Client: How does this antibody Fv sit on its target, a DUF6388 family protein from Yersiniaceae?

Target: MKTRQEYFAAARQQFTDNNPHLVRSIEHDATLHAHHIGMSVNDFCQEKVTEAFVKNLRTMGNDTVVTVLNMMEPNSEFRRAALIQYYEEMANSIGISLSDYLIENNISL

Starting design: VH: QVQLQESGAGLVKPSETLSLTCGVAGGRKRLYVYSWIRQPPGKGLEWIGEINYRGITNYNPSLKSRVTISVDTSKSQFSLKLSSVTAADTAVYYCARLELQEDPAPFGLYWGQGTLVTVSS VL: DIQMTQSPSILSASVGDRVTITCRASQSINLWLAWYQQKPGKAPTLVIYDVFMLASGVPSRFSGTESGTEFTLTISSLQPDDFATYYCQQNYDKPLTFGQGTKLEIK

This is the structural model for those sequences.
Amino acid sequence: MKTRQEYFAAARQQFTDNNPHLVRSIEHDATLHAHHIGMSVNDFCQEKVTEAFVKNLRTMGNDTVVTVLNMMEPNSEFRRAALIQYYEEMANSIGISLSDYLIENNISL
Amino acid sequence: QVQLQESGAGLVKPSETLSLTCGVAGGRKRLYVYSWIRQPPGKGLEWIGEINYRGITNYNPSLKSRVTISVDTSKSQFSLKLSSVTAADTAVYYCARLELQEDPAPFGLYWGQGTLVTVSS
Amino acid sequence: DIQMTQSPSILSASVGDRVTITCRASQSINLWLAWYQQKPGKAPTLVIYDVFMLASGVPSRFSGTESGTEFTLTISSLQPDDFATYYCQQNYDKPLTFGQGTKLEIK
């Protein structure tokens, strides 16, 4: 089972792999513009790719964490564990128990 | 769009109780958390505590003995009481709501405009 | 309690500059980090939540990144409206805690 950050990194990598024309366009823009704003070409590319990735995630589902975990963890036991950890964090943020959070949101694990 | 409006006395005498109310308009949500945060003049932000839609509170341990947060859902209001105030409690007091739009993950805090409370004789 | 340490405390920059503000958490916060902008005499407003996600209506020149427990806010081409104080805030564990702030000033 990966960390939350590792799941997001994997999803970002899959996004770049699935969008080669977008990545090439960003790379071209970087060679033209990055040094004018004091950036390396690589840093410019990483920022723009991340921006595009985040926009894409927002179109794919209501919860970006749940979306990423469902996309990037094929092992059902590991996926369930990662979702439980996320829902525990959400429940804590709202100030209720995990069980109450799951009931209130009709979530089956 | 949620609208939050703090109200209460702007001047409180030392040793008395600071009492503020936050009116809530618009932006109805099933799951919500209301918070109080303060900012002493020229200083940073300090989270005071919160109350959720079930009436469950969490308070900053540094203030816990003096803080009460409550909600009146019939009036769409929530309140802060801070007892035994001193000059150190002079600050701008903000009410805020944790927004959970259509995304179930917490978005972040959306703040009222704040109200200055001065503790002075 | 989770400590949030911001740097720099003051940052001087010009319109058009790229600026970066850093926030470090004392422990892992699992991407539960927000950035707020505050102008003098006004309430803070949400800029970024969950490290990367732009709040509604926030210009795309704002972005966030992370590396472990270090988080950054970047403004790619500074505009006059961006001169303000910026705070990071963790929402992983109670009490909620803020960085001490970074004042972004005109050079």
């Amino acid at each position: 089972m990966k960390t939350r950050q590792e799941y997001f990194a994997a999803a970002r990598q899959q996004f770049t792999d699935n969008n080669p024309h977008l990545v090439r366009s960003i790379e071209h823009d970087a060679t033209l513009h990055a040094h004018h704003i004091g950036m390396s070409v690589n840093d410019f590319c990483q920022e723009k790719v991340t921006e595009a990735f985040v926009k894409n995630l927002r179109t794919m589902g209501n919860d970006t964490v749940v979306t990423v975990l469902n996309m990037m963890e094929p092992n059902s036991e590991f996926r369930r564990a990662a979702l439980i950890q996320y829902y525990e964090e959400m429940a804590n943020s709202i100030g209720i128990s995990l069980s109450d959070y799951l009931i209130e949101n009709n979530i089956s694990l | 769009q949620v609208q939050l409006q703090e109200s209460g006395a702007g001047l409180v005498k030392p040793s008395e109780t600071l009492s503020l109310t936050c009116g809530v308009a618009g932006g109805r949500k099933r799951l919500y958390v209301y918070s109080w945060i303060r900012q002493p003049p020229g200083k940073g932000l300090e989270w005071i505590g919160e109350i959720n839609y079930r009436g469950i509170t969490n308070y900053n341990p540094s203030l816990k003995s003096r803080v009460t947060i409550s909600v009146d859902t019939s009036k769409s209001q929530f309140s802060l009481k801070l007892s035994s105030v001193t000059a150190a409690d002079t600050a701008v007091y903000y009410c805020a709501r944790l927004e959970l739009q259509e995304d179930p993950a917490p978005f972040g805090l959306y703040w009222g405009q704040g109200t200055l409370v001065t503790v002075s004789s | 309690d989770i400590q949030m340490t911001q740097s720099p405390s003051i940052l001087s920059a010009s319109v058009g500059d790229r600026v970066t503000i850093t926030c470090r958490a004392s422990q892992s916060i699992n991407l539960w980090l927000a950035w707020y902008q505050q102008k003098p005499g006004k309430a803070p407003t949400l800029v970024i939540y969950d490290v990367f996600m732009l709040a509604s209506g926030v210009p795309s020149r704002f972005s966030g990144t992370e590396s472990g427990t270090e988080f950054t806010l970047t403004i790619s081409s500074l505009q006059p409206d961006d001169f303000a104080t910026y705070y990071c805030q963790q929402n992983y564990d109670k009490p909620l805690t803020f960085g001490q702030g970074t004042k972004l000033e005109i050079k």

Consultant: Both chains engage a mostly helical surface. Numbering sequentially along each chain, the heavy-chain loops cover target Ile94 and Ile96 and pair arginines with target Asp100 and Glu104. Light-chain Trp32 lies against target Tyr86, Glu89 and Met90, while light-chain Leu31 and Met53 reach target Phe8 and Val54, respectively. All structures and outcomes here are computed predictions, not laboratory measurements.

Client: What does heavy-chain Glu102Leu do? That CDR-H3 glutamate only grazes target Asn62.

Consultant: The variant is predicted to bind far more weakly. The leucine rests against target Asn105, heavy-chain Leu31 meets target Glu104, and light-chain Asn91 loses its hydrogen bond to target Ser93. The binder may have shifted, but these contacts hardly explain so large a drop.

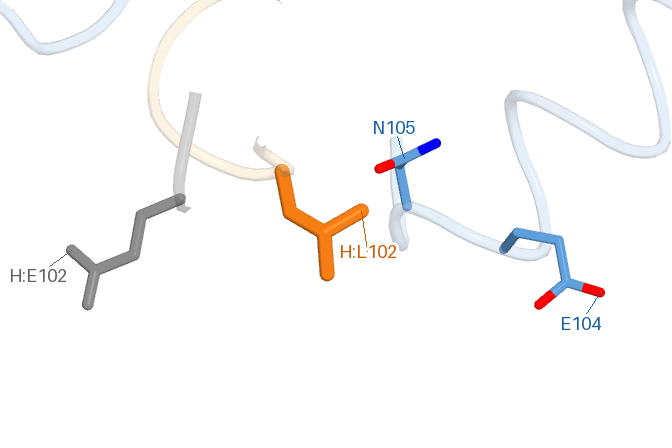
Heavy-chain Glu102Leu near target Glu104 and Asn105, with the old binder laid onto the new pose, the old side chain gray, the new one orange and target residues blue. Only one of the repeated predictions is pictured each time, with dashes for its possible hydrogen bonds; the text follows the consensus of the predictions, so the two can differ.

Client: How about heavy-chain Arg30Tyr with light-chain Lys94Pro? The arginine forms a salt bridge with target Glu104 and hydrogen-bonds to its backbone and to target Asn105; the lysine bonds to target Ser93's backbone.

Consultant: This pair is predicted to bind much more weakly, with no reliable pose. Tyrosine lacks the positive charge and proline cannot donate a hydrogen bond, so either could be responsible.

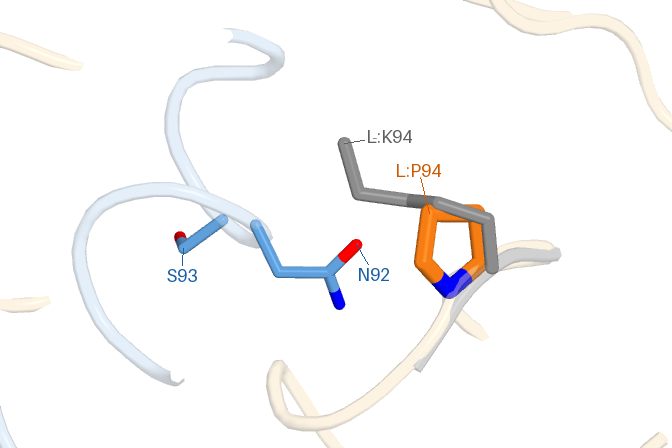
Light-chain Lys94Pro beside target Asn92 and Ser93, overlaid on the earlier design's pose.

Client: And heavy-chain Tyr53His and Asp103Ile with light-chain Phe52Arg? The tyrosine lies against target Ile94, Ile96 and Glu104. The aspartate brushes target Asn62, and the phenylalanine skims target Thr50 and Val54.

Consultant: Together they give a variant predicted to bind far more weakly. Its placement is uncertain. A smaller, more polar ring may cover the isoleucines poorly, and arginine may suit the valine badly, but neither effect is isolated.

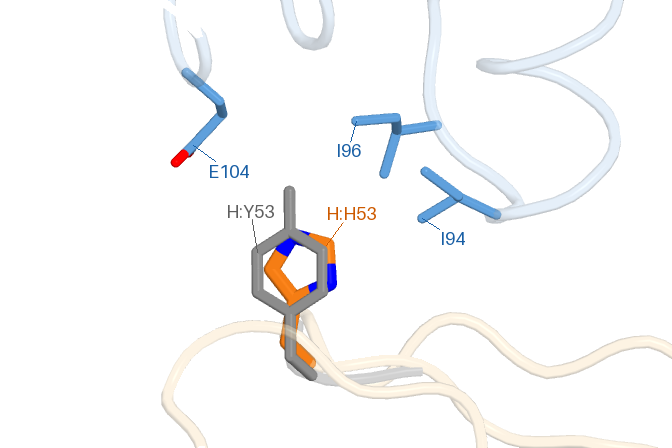
Heavy-chain Tyr53His with target Ile94, Ile96 and Glu104, overlaid on the earlier design's pose.

Client: What if heavy-chain Arg30Glu and light-chain Lys94Val replace those partners of target Glu104, Asn105 and Ser93?

Consultant: The Fv is again predicted to bind much more weakly, and no trustworthy pose emerges. Glutamate could be repelled by target Glu104, though the valine may also contribute.

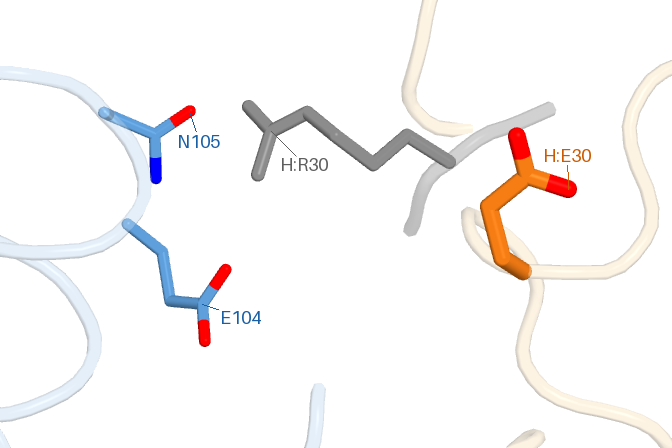
Heavy-chain Arg30Glu near target Glu104 and Asn105, overlaid on the earlier design's pose.

Client: Take heavy-chain Ala105Tyr with light-chain Phe52Leu and Lys94Gln. The alanine has no stable contact, the phenylalanine skims target Thr50 and Val54, and the lysine holds target Ser93.

Consultant: That combination is predicted to bind far more weakly, so the start remains the working design. With no dependable pose, the cause is unclear; tyrosine might crowd CDR-H3.

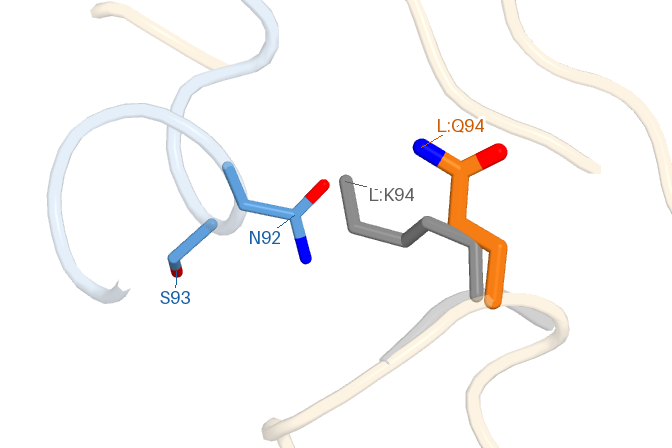
Light-chain Lys94Gln beside target Asn92 and Ser93, overlaid on the earlier design's pose.

Client: What about heavy-chain Leu109Trp, at a CDR-H3 position with no lasting target contact?

Consultant: It is predicted to bind more tightly and becomes the working design. The tryptophan makes no lasting contact either, while light-chain Trp32 leaves target Tyr86 and light-chain Asn91 loses its bond to target Ser93. The contacts don't explain the gain; perhaps the larger ring supports the loop.

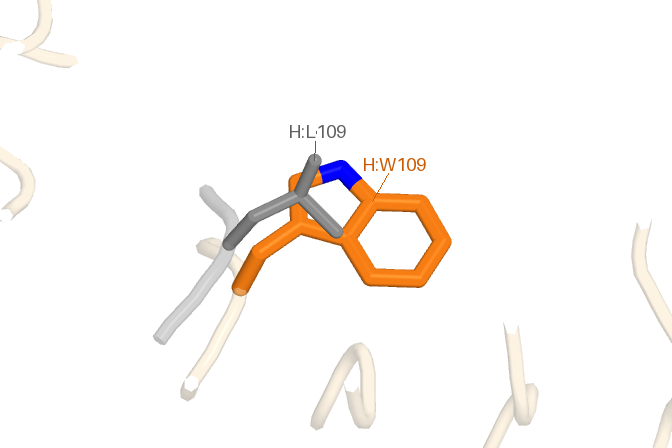
Heavy-chain Leu109Trp, with no target residue close enough to draw.

Client: Suppose we add heavy-chain Asn58Arg and light-chain Lys94Arg. The asparagine has no regular target partner, and the lysine now bonds to the backbones of target Asn92 and Ser93.

Consultant: Predicted to bind more tightly, this variant carries both mutations forward. Heavy-chain Arg58 hydrogen-bonds to target Asn92's side chain and backbone, and light-chain Asp93 also bonds to that residue. Light-chain Arg94 keeps the contacts with target Ser93. The longer reach at heavy-chain position 58 plausibly helps, although the credit cannot be divided.

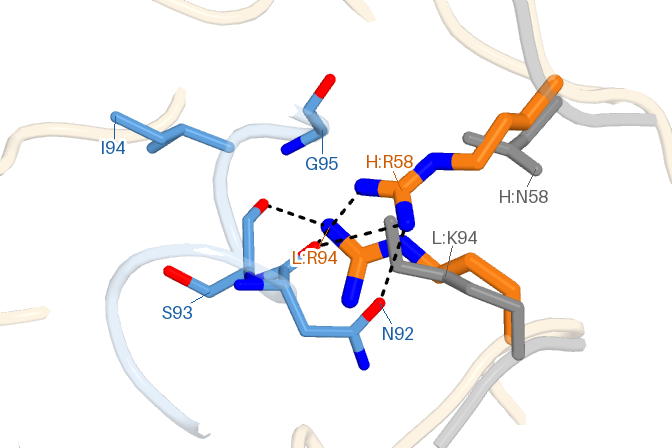
Light-chain Lys94Arg and heavy-chain Asn58Arg around target Asn92, Ser93, Ile94 and Gly95.

Client: What comes of heavy-chain Ile56Ser and Pro106Phe with light-chain Met53Phe? The isoleucine grazes target Gly95, the proline has no stable contact, and the methionine rests on target Val54, Arg58 and Thr64.

Consultant: The result is predicted to bind more tightly, and all three join the working design. Light-chain Phe53 covers the same patch, which a rigid ring may fill better, and contacts at the other two positions are unchanged. Elsewhere, heavy-chain Ala105 gains a backbone hydrogen bond with target Asn62, heavy-chain Leu31 meets target Ile94, and heavy-chain Arg30 regains a lapsed salt bridge with target Glu104. Any of the mutations could contribute.

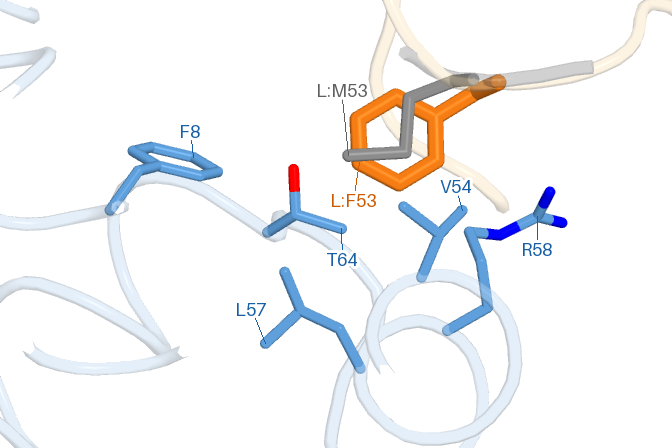
Light-chain Met53Phe among target Phe8, Val54, Leu57, Arg58 and Thr64.

Client: Heavy-chain Val33 sits against target Ile94. How does Val33Gln fare?

Consultant: Predicted binding is about the same, so valine stays. Glutamine hydrogen-bonds to target Ser93's backbone, possibly offsetting the lost nonpolar contact.

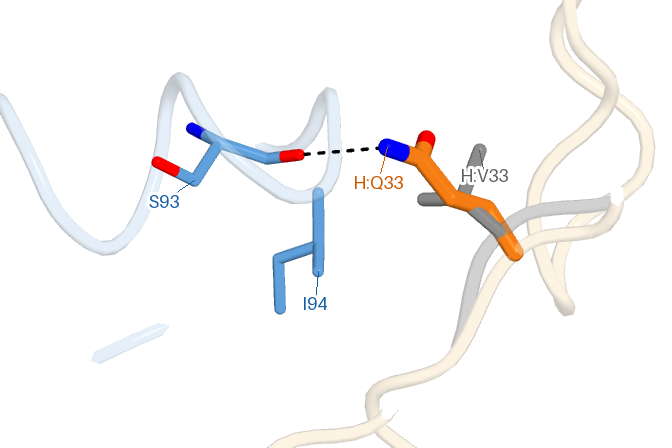
Heavy-chain Val33Gln beside target Ser93 and Ile94.

Client: And light-chain Tyr92Phe, where the ring leans on target Glu89?

Consultant: It is predicted to bind about as tightly, and tyrosine is retained. Phenylalanine makes the same contact, suggesting the hydroxyl adds little.

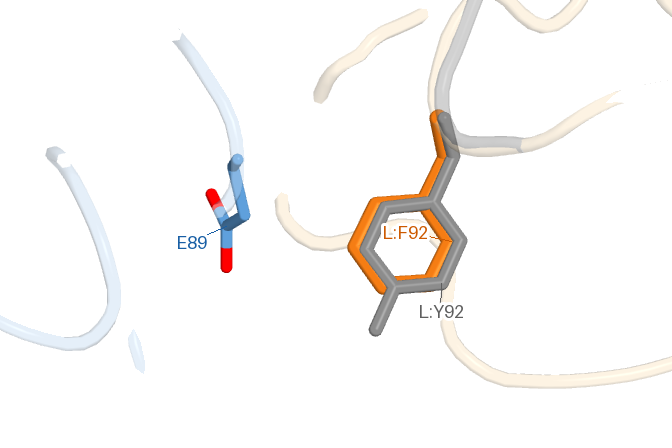
Light-chain Tyr92Phe beside target Glu89.

Client: Light-chain Arg94 touches target Ser93 and bonds to its backbone. What does Arg94His change?

Consultant: Predicted binding is essentially unchanged, and arginine remains. Histidine only brushes target Asn92 and Ser93, while heavy-chain Arg58 picks up a bond to that serine's backbone, perhaps compensating. In this setting, at least, light-chain position 94 seems not to need a long, charged side chain.

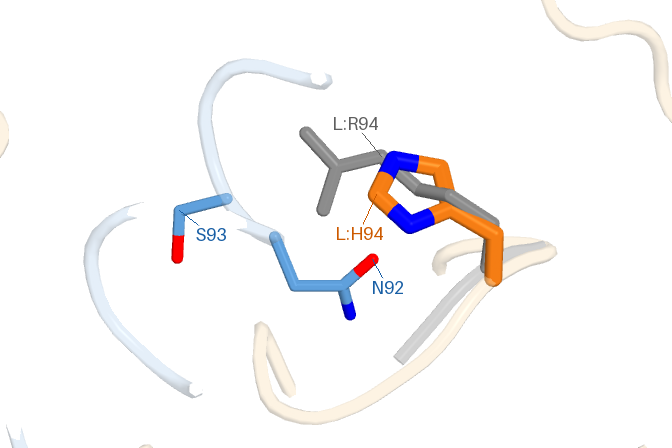
Light-chain Arg94His beside target Asn92 and Ser93.

Client: What about heavy-chain Arg28Ser? That CDR-H1 arginine has no consistent target contact.

Consultant: The variant is predicted to bind about equally well and is not adopted. Serine finds no partner either. Heavy-chain Arg30 loses its salt bridge with target Glu104, which suggests that bridge alone is dispensable here.

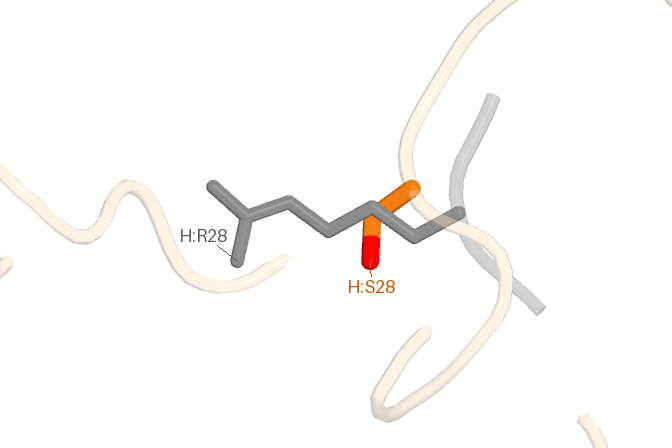
Heavy-chain Arg28Ser, with no target residue near enough to show.

Client: Consider heavy-chain Tyr34Asn, Leu98Pro and Asp103Pro. The tyrosine has no stable target contact, the leucine grazes target Ser93, and the aspartate now rests on target Asn62.

Consultant: This set is predicted to bind more weakly and is left out. Heavy-chain Pro98 reaches target Ile94, but heavy-chain Pro103 scarcely meets target Asn62. Heavy-chain Tyr32 gains contact with target Ile94 and Ile96, while heavy-chain Asn52 loses its bond to the former and heavy-chain Tyr53 leaves the latter. The prolines may reshape CDR-H3, or removing the tyrosine may loosen support beneath the loops.

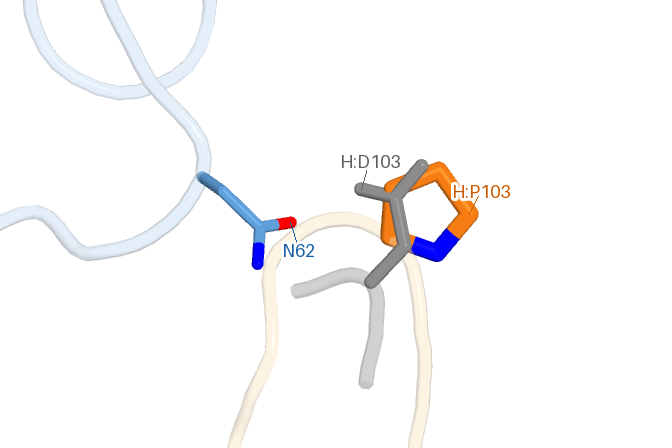
Heavy-chain Asp103Pro beside target Asn62.

Client: How do heavy-chain Leu31His and Arg58Tyr do? The leucine lies against target Ile94 and Glu104, and the arginine bonds to target Asn92.

Consultant: With both, the Fv is predicted to bind far more weakly, so neither is kept. Histidine still touches target Ile94 and hydrogen-bonds to target Glu104, but tyrosine merely skims target Gly95. Light-chain Arg94 takes over bonding to target Asn92, while CDR-H3 loses contacts with target Asn62, Asp63 and Ile94. Losing the arginine's anchorage is a plausible cause, though histidine may share the blame.

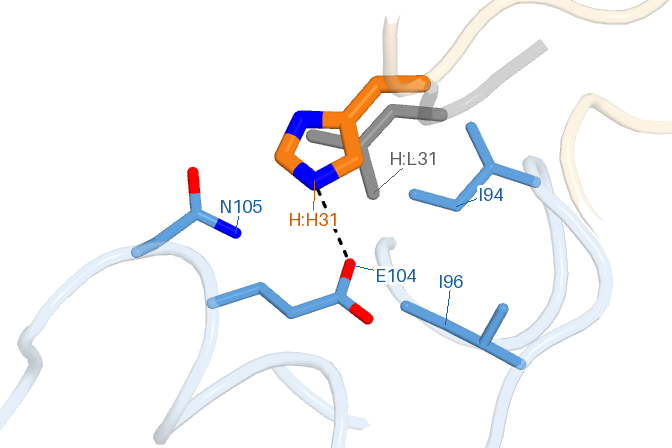
Heavy-chain Leu31His among target Ile94, Ile96, Glu104 and Asn105.

Client: And heavy-chain Tyr53Phe and Arg54Gln with light-chain Tyr49Lys? Heavy-chain Tyr53 covers target Ile96 and bonds to target Glu104, and the arginine forms salt bridges with target Asp100 and Glu104. Light-chain Tyr49 just brushes target Arg58.

Consultant: The variant is predicted to bind more weakly, so the working design stands. Phenylalanine keeps only target Ile96, glutamine grazes target Ile96 and Asp100, and lysine finds no steady partner. CDR-H3 also loses contacts with target Arg58 and Asn62. Giving up polar bonds to the acidic patch probably matters, but no single mutation is isolated.

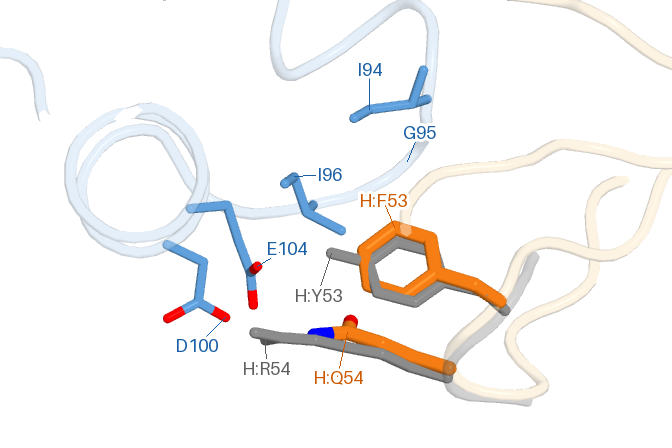
Heavy-chain Tyr53Phe and Arg54Gln near target Ile94, Gly95, Ile96, Asp100 and Glu104.

Client: Which design comes out best overall?

Consultant: The one carrying heavy-chain Ile56Ser, Asn58Arg, Pro106Phe and Leu109Trp with light-chain Met53Phe and Lys94Arg. It is predicted to bind far more tightly than the start, with a confidently modelled interface.

Final design: VH: QVQLQESGAGLVKPSETLSLTCGVAGGRKRLYVYSWIRQPPGKGLEWIGEINYRGSTRYNPSLKSRVTISVDTSKSQFSLKLSSVTAADTAVYYCARLELQEDPAFFGWYWGQGTLVTVSS VL: DIQMTQSPSILSASVGDRVTITCRASQSINLWLAWYQQKPGKAPTLVIYDVFFLASGVPSRFSGTESGTEFTLTISSLQPDDFATYYCQQNYDRPLTFGQGTKLEIK

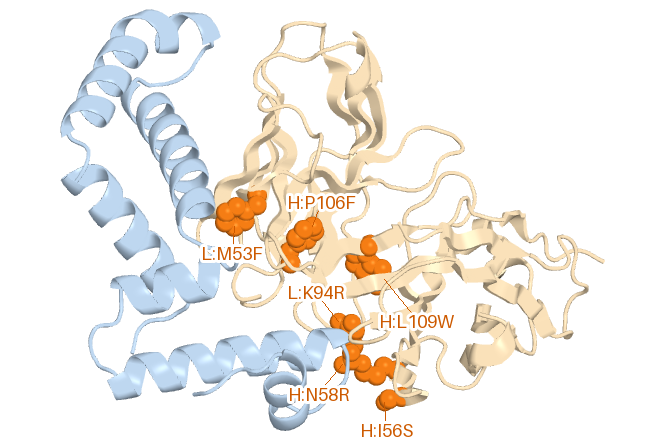
The whole final complex, with the target pale blue, the binder pale orange and side chains that differ from the start as orange spheres.

Client: So what does this target want from a binder?

Consultant: The predictions favor nonpolar cover bordered by polar partners. Heavy-chain Leu31, Tyr53 and Phe107 cover target Ile94 and Ile96, light-chain Trp32 lies on target Glu89 and Met90, and light-chain Phe53 covers the patch around target Val54. Arginines at heavy-chain positions 30 and 54 suit target Asp100 and Glu104, while the hydrogen-bond donors heavy-chain Asn52 and Arg58 engage the target backbone between Asn92 and Gly95. Tryptophan is favored at heavy-chain position 109 despite lacking a steady contact.

Heavy-chain positions 28 and 33 and light-chain positions 92 and 94 tolerate the single mutations tried. The predictions argue against leucine at heavy-chain position 102. They also discourage replacing heavy-chain Arg30, Tyr53, Arg54 or Arg58 or light-chain Phe52, or adding prolines to CDR-H3, though those cautions rest on combined mutations.